# Reading a Binder Interface One Mutation at a Time

The target is a response regulator from Halobacteria; the sequence shown may be one domain of it.

Target sequence: MTTTETPDRAVDERRAEHIRVLLVDDSPDYLDALAGVLGGRYPDIEVSTATSAPDAFTVLNEEPVDCIVSDYRMPSVDGLEFLSAVRDEYPNTSFIMFTNKGNETVEGEAAAIGATDYLRKAGDVGGTDRLVERIRDAVGTGA

Starting binder, 92 residues: LSEAERRAQEFERSLFLLYRKYRRKIRGRPPEVSEVMNPFFRFISKPPEDIDEREFRRLARRLRRRMKSFPPEDRDLVEEAIEEIRRVIESQ

A model of the two together, with the target as the first chain:
């Protein structure tokens, strides 16, 4: 095992089914609810949350993240701007745009910037099975 | 949006743009520059209501002290970052 600089690589190889997800949305209540469902129902999912793009970068700088799940409509820095910033610094981290406020144009822009997937919110916390399936697909553990 | 909400969003956006600018600029520098700058990046990523000008000044002084042993190019970059962010904070 190497030193502490990239210990998560060795841990990931040993725990390939353990997925670290960062949820980004400007609603703290929504984040608490979704994180509770994902963390409580899916033992392979570890969840961190952020209420803005800057807050998300604090998490990204401090912890390993395998997959980002981000809303599109957020104040000050929206999900497309956030995606662009993520691709500048984390080109290989999976990124799912997860929103009920998008359209075909937003989906196309997200793909062009390098989103891994684009998924519409459906029933918010009630539709989590589909979100988890897409998270697993994006990280390559759902096959 | 109220006027106060609009100002807070513009402030957060301005700090985020500076965050991106300086993350890109330090990418080609030795990792020790990143290690010294990490507390600064964490500070400017806070919600607007949590940005404390007094804390910023203390952090800036600490950064300048830690950079004294670095090459002039790295010190100049850090000083540039401090001054740009100071201007954004003071424009609030």

Every structure and every outcome here is computed, not measured, so real binding could differ from what the models predict.

## Step 1: R13→L

Would one anticipate the R13→L variant to bind the target less well than the starting design, which is the current lead? Yes, weaker binding is predicted, and the lead stays as it is. R13 sits on the binder's helix 1, where its side chain hydrogen-bonds to the backbone of the target's S76 and forms a salt bridge with the target's E81. With leucine there, the model no longer settles on a clear arrangement. A likely reason is that leucine, uncharged and nonpolar, can make neither of those interactions.

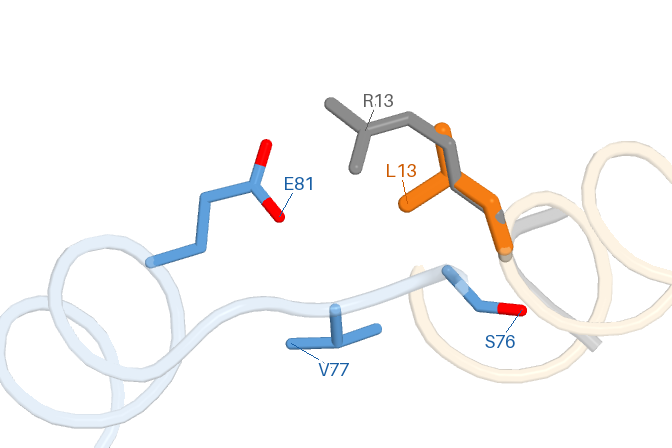
Close-up of R13→L, with the old side chain in gray, the new one in orange and the target's S76, V77 and E81 in blue. Throughout, dashed lines are the polar contacts of just the one model drawn; some don't hold up in repeat predictions, and the text doesn't count them.

## Step 2: E12→Q + R27→K

Any binding penalty from E12→Q + R27→K? None is predicted; the pair is a bonus, and both mutations carry forward into a new lead. E12, on helix 1, hydrogen-bonds to the target's S52 and S76 and packs against P54 and S76. Q12 keeps the packing and the bond to S76 but gives up S52. R27, in the loop after helix 1, hydrogen-bonds to the backbone of the target's D88, while K27 only grazes D88 and E89. Contacts are lost rather than gained, so they don't explain the improvement. Perhaps removing E12's negative charge suits a target surface that is itself rich in acidic residues, but the two mutations are not tested apart.

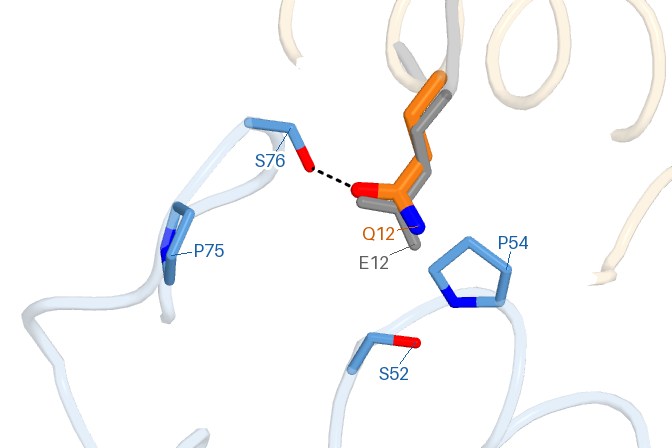
Close-up of E12→Q, with the target's S52, P54, P75 and S76.

## Step 3: D76→R

Would the D76→R variant bind the target less well than the current lead? Yes, less well, according to the prediction, so D76 stays. This residue is on the binder's helix 4 and has no steady contact with the target. The variant has no well-defined predicted pose either. Nothing at the interface accounts for the drop, a reminder that a residue away from the contact surface can still matter to a prediction.

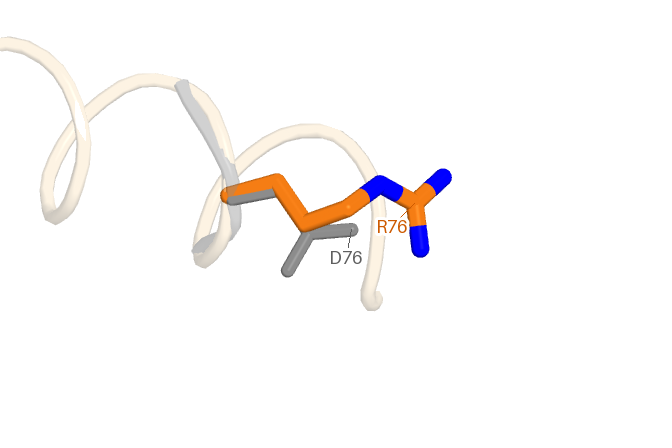
Close-up of D76→R, the variant laid onto the earlier design's pose, with no target residue close enough to be drawn.

## Step 4: Q9→R + Q12→H + R57→E

Is Q9→R + Q12→H + R57→E deleterious to binding of the target? Yes, strongly deleterious by prediction, and the lead is unchanged. Two of these positions face the target from helix 1: Q9 packs against its P75 and S76, and Q12 packs against P54 and S76 while hydrogen-bonding to S76. R57, on helix 3, has no steady contact. None of the three replacements is placed with confidence. Longer, charged arginine and ring-shaped histidine may fit poorly where the two glutamines lie close to the target, though the trio can't show which mutation does the harm.

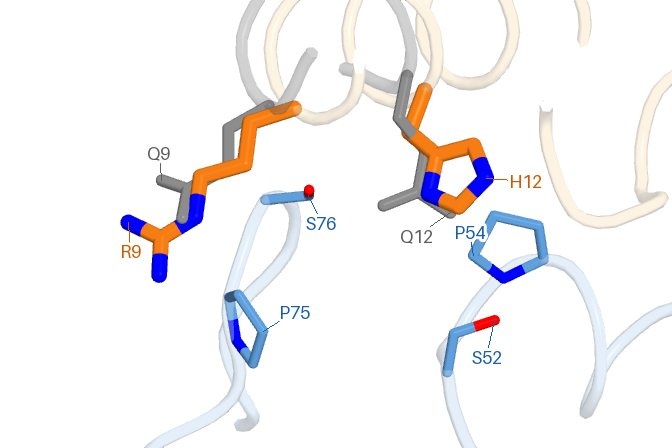
Close-up of Q9→R and Q12→H, with the target's S52, P54, P75 and S76.

## Step 5: Q9→R + F16→D + R23→M

Predict the outcome of Q9→R + F16→D + R23→M on complex formation with the target. Complex formation is predicted to be strongly disfavoured, and the lead holds. All three residues are on helix 1. Q9 packs on the target's P75 and S76, F16 packs against A53, P54, F57, V77 and A85, and R23 hydrogen-bonds to N61 and pairs with the negative charge of E89. The variant yields no reliable pose. The mutations share the blame, but F16→D looks especially costly on chemical grounds, since it puts a charged side chain among mostly nonpolar neighbours.

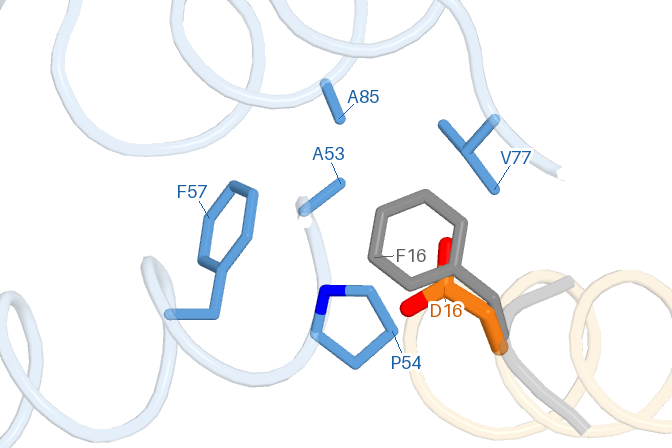
Close-up of F16→D, the variant laid onto the earlier design's pose, with the target's A53, P54, F57, V77 and A85.

## Step 6: Q12→L + R23→F + R42→K

Would one anticipate the Q12→L + R23→F + R42→K variant to bind the target less well than the current lead? Yes, much weaker binding is predicted, so none of the three is kept. On helix 1, Q12 packs on the target's P54 and S76 and hydrogen-bonds to S76, while R23 hydrogen-bonds to N61 and forms a salt bridge with E89. R42, on helix 2, makes only light contact with E62. The new side chains have no dependable placement. Leucine and phenylalanine cannot replace the polar and charged interactions of Q12 and R23, which may be the reason; R42→K at least preserves the positive charge.

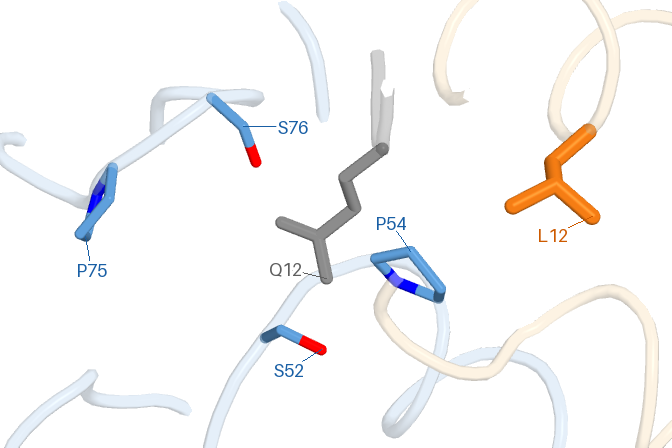
Close-up of Q12→L, the variant laid onto the earlier design's pose, with the target's S52, P54, P75 and S76.

## Step 7: R13→H + S14→R + L15→T

Any binding penalty from R13→H + S14→R + L15→T? None is predicted; it's a large bonus, and all three mutations join the lead. These are neighbours on helix 1, but only position 13 touches the target steadily. There, R13's hydrogen bond to the backbone of S76 and salt bridge with E81 give way to H13 packing on S76 and hydrogen-bonding to E81. R14 and T15 make no steady contact, just like the residues they replace. Nearby, Q9 swaps its packing on S76 for a backbone hydrogen bond to the same residue, and R20 now packs on S84. Histidine may suit this spot because it can both pack and hydrogen-bond, but the contacts don't account for so large a gain, and the three mutations arrive together.

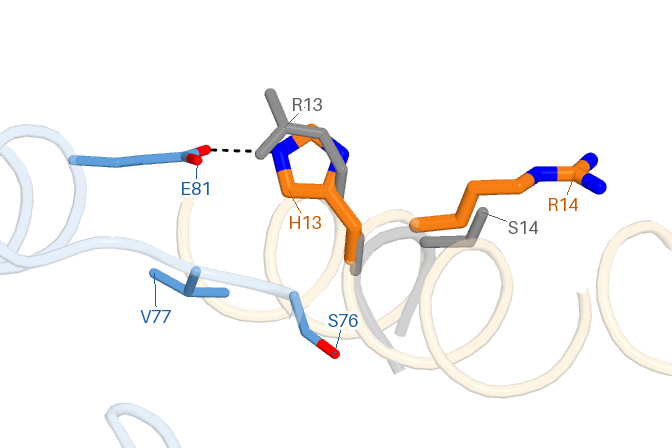
Close-up of R13→H and S14→R, with the target's S76, V77 and E81.

## Step 8: Q9→W + Y19→R + R23→N

Would the Q9→W + Y19→R + R23→N variant bind the target less well than the current lead? Yes, far less well by prediction, and the lead remains. On helix 1, Q9 packs on the target's P75 and makes a backbone hydrogen bond to S76. Y19 packs on F57 and hydrogen-bonds to N61, and R23 both packs on E89 and forms a salt bridge with it. The modelled variant offers no trustworthy contacts to compare. One plausible cause is that the set removes an aromatic ring beside F57 and a positive charge beside E89, though the individual effects remain unseparated.

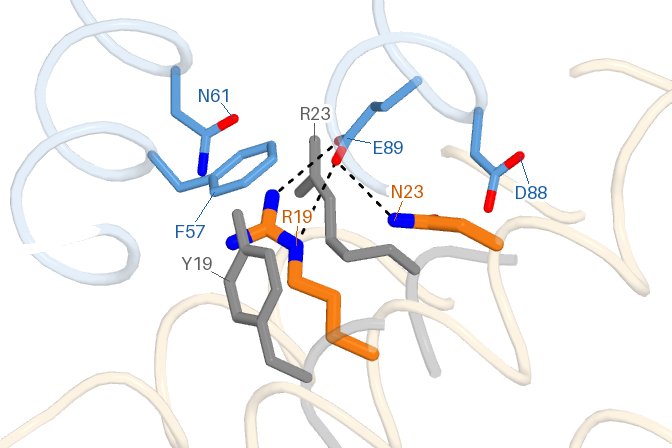
Close-up of Y19→R and R23→N, with the target's F57, N61, D88 and E89.

## Step 9: F16→Y + Y19→S + K27→G

Is F16→Y + Y19→S + K27→G deleterious to binding of the target? Yes, severely so in the prediction, and the lead is retained. F16 packs against the target's A53, P54, F57, V77 and A85. Y19, one turn along helix 1, packs on F57 and hydrogen-bonds to N61. K27, in the loop, now hydrogen-bonds to the backbone of D88. The variant's pose is too uncertain to read. Serine is far smaller than tyrosine and has no ring to set against F57, and glycine has no side chain to reach D88, so lost contact is a reasonable guess. How much F16→Y contributes is unclear.

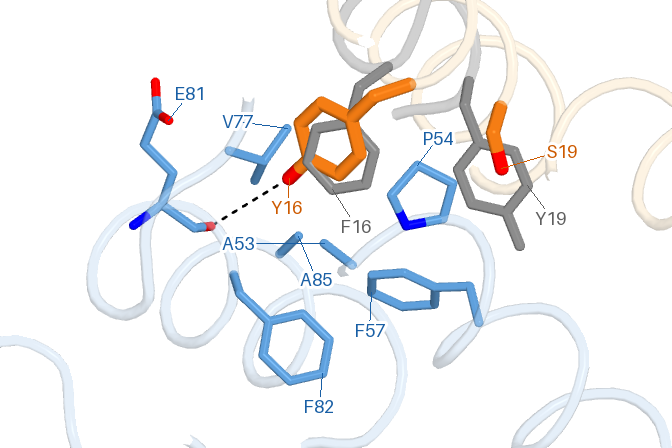
Close-up of F16→Y and Y19→S, with the target's A53, P54, F57, V77, E81, F82 and A85.

## Step 10: H13→R + D50→E + F70→L

Predict the outcome of H13→R + D50→E + F70→L on complex formation with the target. Complex formation is predicted to be strongly disfavoured, so H13, D50 and F70 stay. R13 regains the hydrogen bond to the backbone of the target's S76 and the salt bridge with E81, in place of H13's packing on S76 and hydrogen bond to E81. Positions 50 and 70 lie in loops without steady target contact, before and after. The only other loss is R20's packing on S84. These contacts look respectable and don't explain so large a fall. The result fits a preference for histidine at 13, but the two loop mutations could also be responsible.

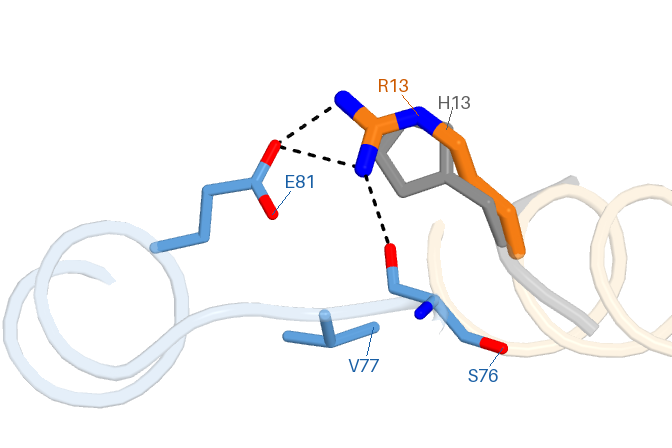
Close-up of H13→R, with the target's S76, V77 and E81.

## Step 11: K27→E + S45→A

Would one anticipate the K27→E + S45→A variant to bind the target less well than the current lead? Yes, much weaker binding is predicted, and neither mutation is adopted. K27 hydrogen-bonds to the backbone of the target's D88, while S45, on helix 2, makes only slight contact with P54 and T58. The model gives neither new side chain a firm position. K27→E swaps a positive charge for a negative one near the acidic D88 and E89, so repulsion is a likely contributor. S45→A is a much smaller change, but its own effect isn't isolated.

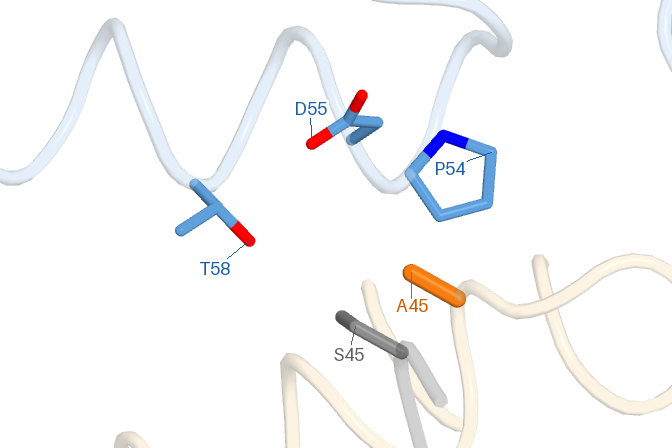
Close-up of S45→A, with the target's P54, D55 and T58.

## Step 12: L17→M + R23→Y + S45→D

Any binding penalty from L17→M + R23→Y + S45→D? Yes, a heavy penalty is predicted, and the lead is untouched. L17, on helix 1, only brushes the target's E81, and S45 touches P54 and T58 just as lightly. R23 does more, packing on E89 and forming a salt bridge with it. No clear binding arrangement emerges for the variant. The loss of R23's positive charge is a sensible suspect, because neutral tyrosine cannot form that salt bridge, but the three mutations can't be told apart.

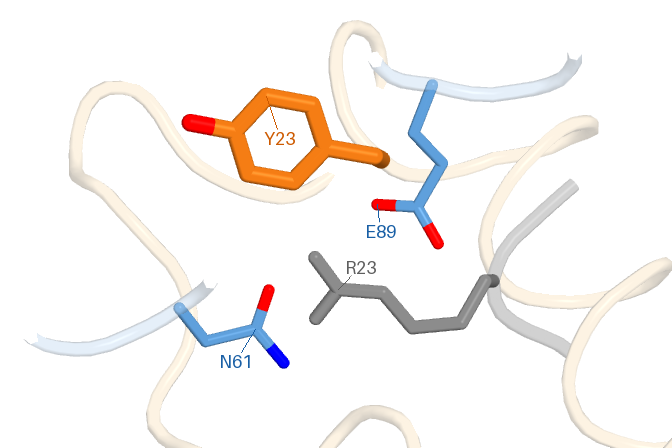
Close-up of R23→Y, the variant laid onto the earlier design's pose, with the target's N61 and E89.

## Step 13: R23→L

Would the R23→L variant bind the target less well than the current lead? Yes, far less well by prediction, and R23 stays. This time the mutation stands alone. R23's packing and salt bridge with the target's E89 disappear, and L23 packs on F57 instead. The neighbours shift too: Q9 packs on S76, and Y19 trades its hydrogen bond to N61 for bonds to the backbone of F57 and T58, while R20 loses both its hydrogen bond to S84 and its packing there. The new contacts evidently don't compensate in the prediction, probably because leucine leaves E89's negative charge without a partner.

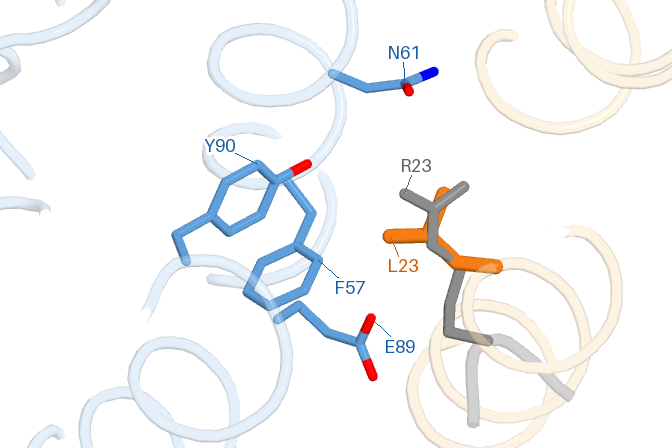
Close-up of R23→L, with the target's F57, N61, E89 and Y90.

## Step 14: S45→L

Is S45→L deleterious to binding of the target? No; it is predicted to be advantageous, and L45 becomes part of the lead. On helix 2, S45 has only faint contact with the target's P54 and T58. L45 packs against P54 and F57, and Y19 gains a hydrogen bond to E89. The likely reason is simple: a larger, nonpolar side chain covers nonpolar target surface that serine leaves largely unused.

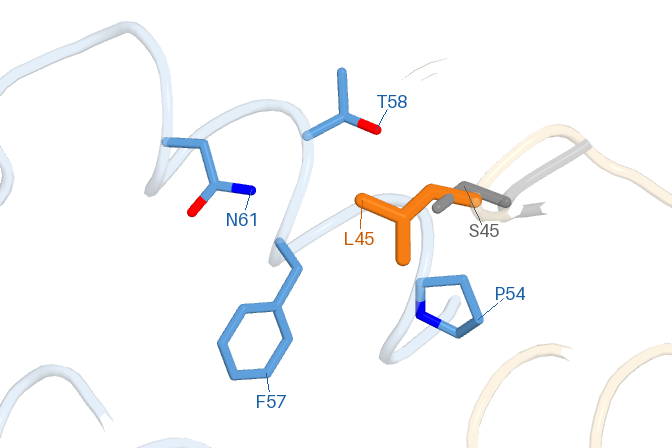
Close-up of S45→L, with the target's P54, F57, T58 and N61.

## Step 15: F16→M + L17→F

Predict the outcome of F16→M + L17→F on complex formation with the target. Complex formation is predicted to be strongly disfavoured, and the lead keeps both original residues. F16 packs on the target's A53, P54, F57, V77 and A85, whereas L17 barely reaches E81. The variant has no settled pose. Methionine is nonpolar but lacks a flat aromatic ring, so it may fill F16's place less well. The added bulk at 17 could matter too.

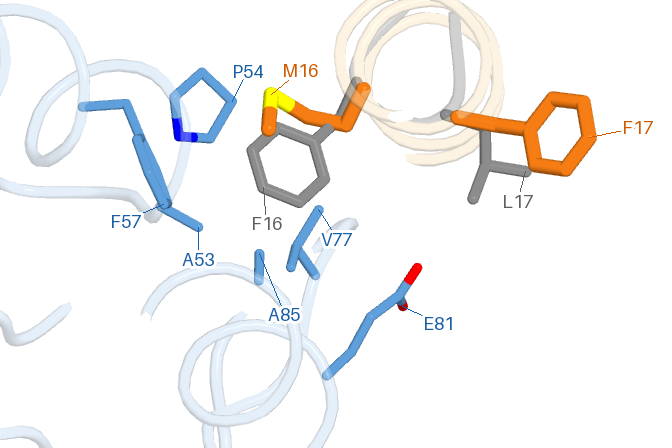
Close-up of F16→M and L17→F, the variant laid onto the earlier design's pose, with the target's A53, P54, F57, V77, E81 and A85.

## Step 16: R23→K + L45→Q

Would one anticipate the R23→K + L45→Q variant to bind the target less well than the current lead? Yes, much weaker binding is predicted, so neither mutation is taken up. K23 still packs on the target's E89 and keeps the salt bridge. Q45 still packs on P54 but loses F57. The visible difference is therefore at 45, where polar glutamine probably suits the nonpolar surface less well than leucine does.

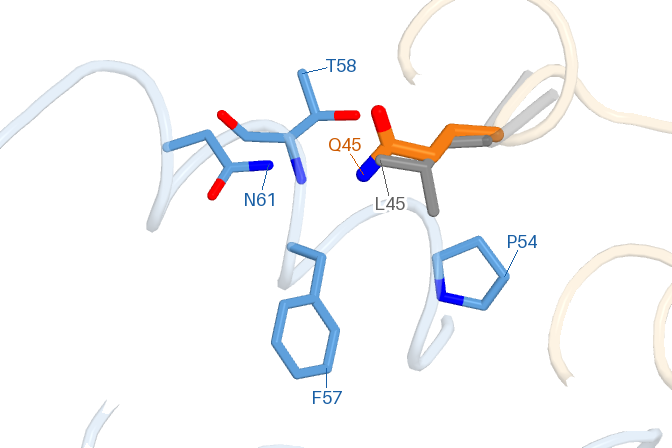
Close-up of L45→Q, with the target's P54, F57, T58 and N61.

## Step 17: R23→K

Any binding penalty from R23→K? None is predicted, and no bonus either, so the lead keeps R23. Both side chains pack on the target's E89 and form a salt bridge with it. Since both carry a positive charge, the similar outcome makes sense. It also suggests that L45→Q, alone or in combination with R23→K, accounts for the predicted loss in the previous step.

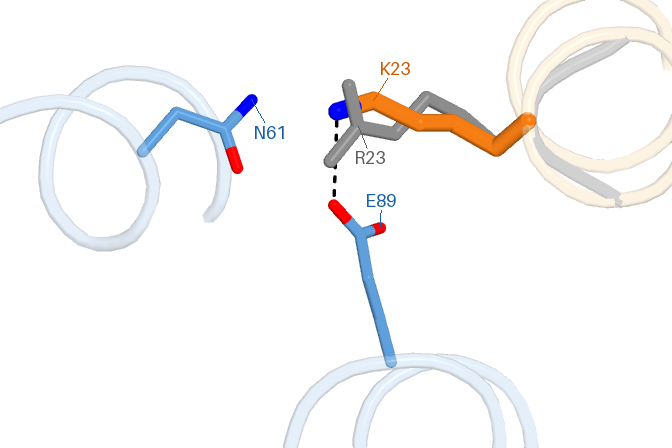
Close-up of R23→K, with the target's N61 and E89.

## The final design

The best design overall is the lead from step 14, carrying E12→Q, R13→H, S14→R, L15→T, R27→K and S45→L. It is predicted to bind far better than the starting design.

Final binder: LSEAERRAQEFQHRTFLLYRKYRRKIKGRPPEVSEVMNPFFRFILKPPEDIDEREFRRLARRLRRRMKSFPPEDRDLVEEAIEEIRRVIESQ

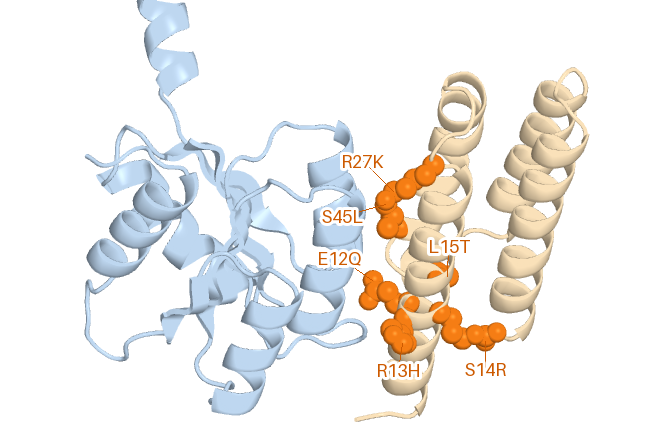
The whole final complex, with the target in pale blue, the binder in pale orange and the side chains that differ from the start as orange spheres.

## What this target wants from a binder

The predictions favor a helix 1 that combines a nonpolar centre with positive charge at its far end. F16 is the centre, packing among the target's A53, P54, F57, V77 and A85. Aspartate, tyrosine and methionine there all appear in variants predicted to be much worse, always with other mutations, so keeping phenylalanine is the safer choice. Y19 adds a ring against F57 and hydrogen bonds to N61 and E89; arginine and serine fare badly there in the predictions, again in company.

Position 23 gives the clearest lesson. Arginine and lysine are predicted to perform alike opposite the target's E89, while leucine alone causes a large predicted loss. A positive charge is what seems to matter. R20 and R24 also pair with the target's D88, though neither is tested. At 27, lysine is in the final design and glutamate is best avoided near D88 and E89, with the caveat that its test includes another mutation.

Near the target's S76, the predictions favor glutamine at 9 and 12 and histidine at 13. Leucine at 13 is predicted to be worse than arginine on its own; the evidence for histidine over arginine comes only from grouped mutations. On helix 2, position 45 wants a nonpolar side chain such as leucine against P54 and F57, rather than small serine or polar glutamine.

Finally, contacts are a guide and not a full account. D76→R is predicted to be harmful without touching the target, and some of the largest predicted changes go beyond what the contacts can explain.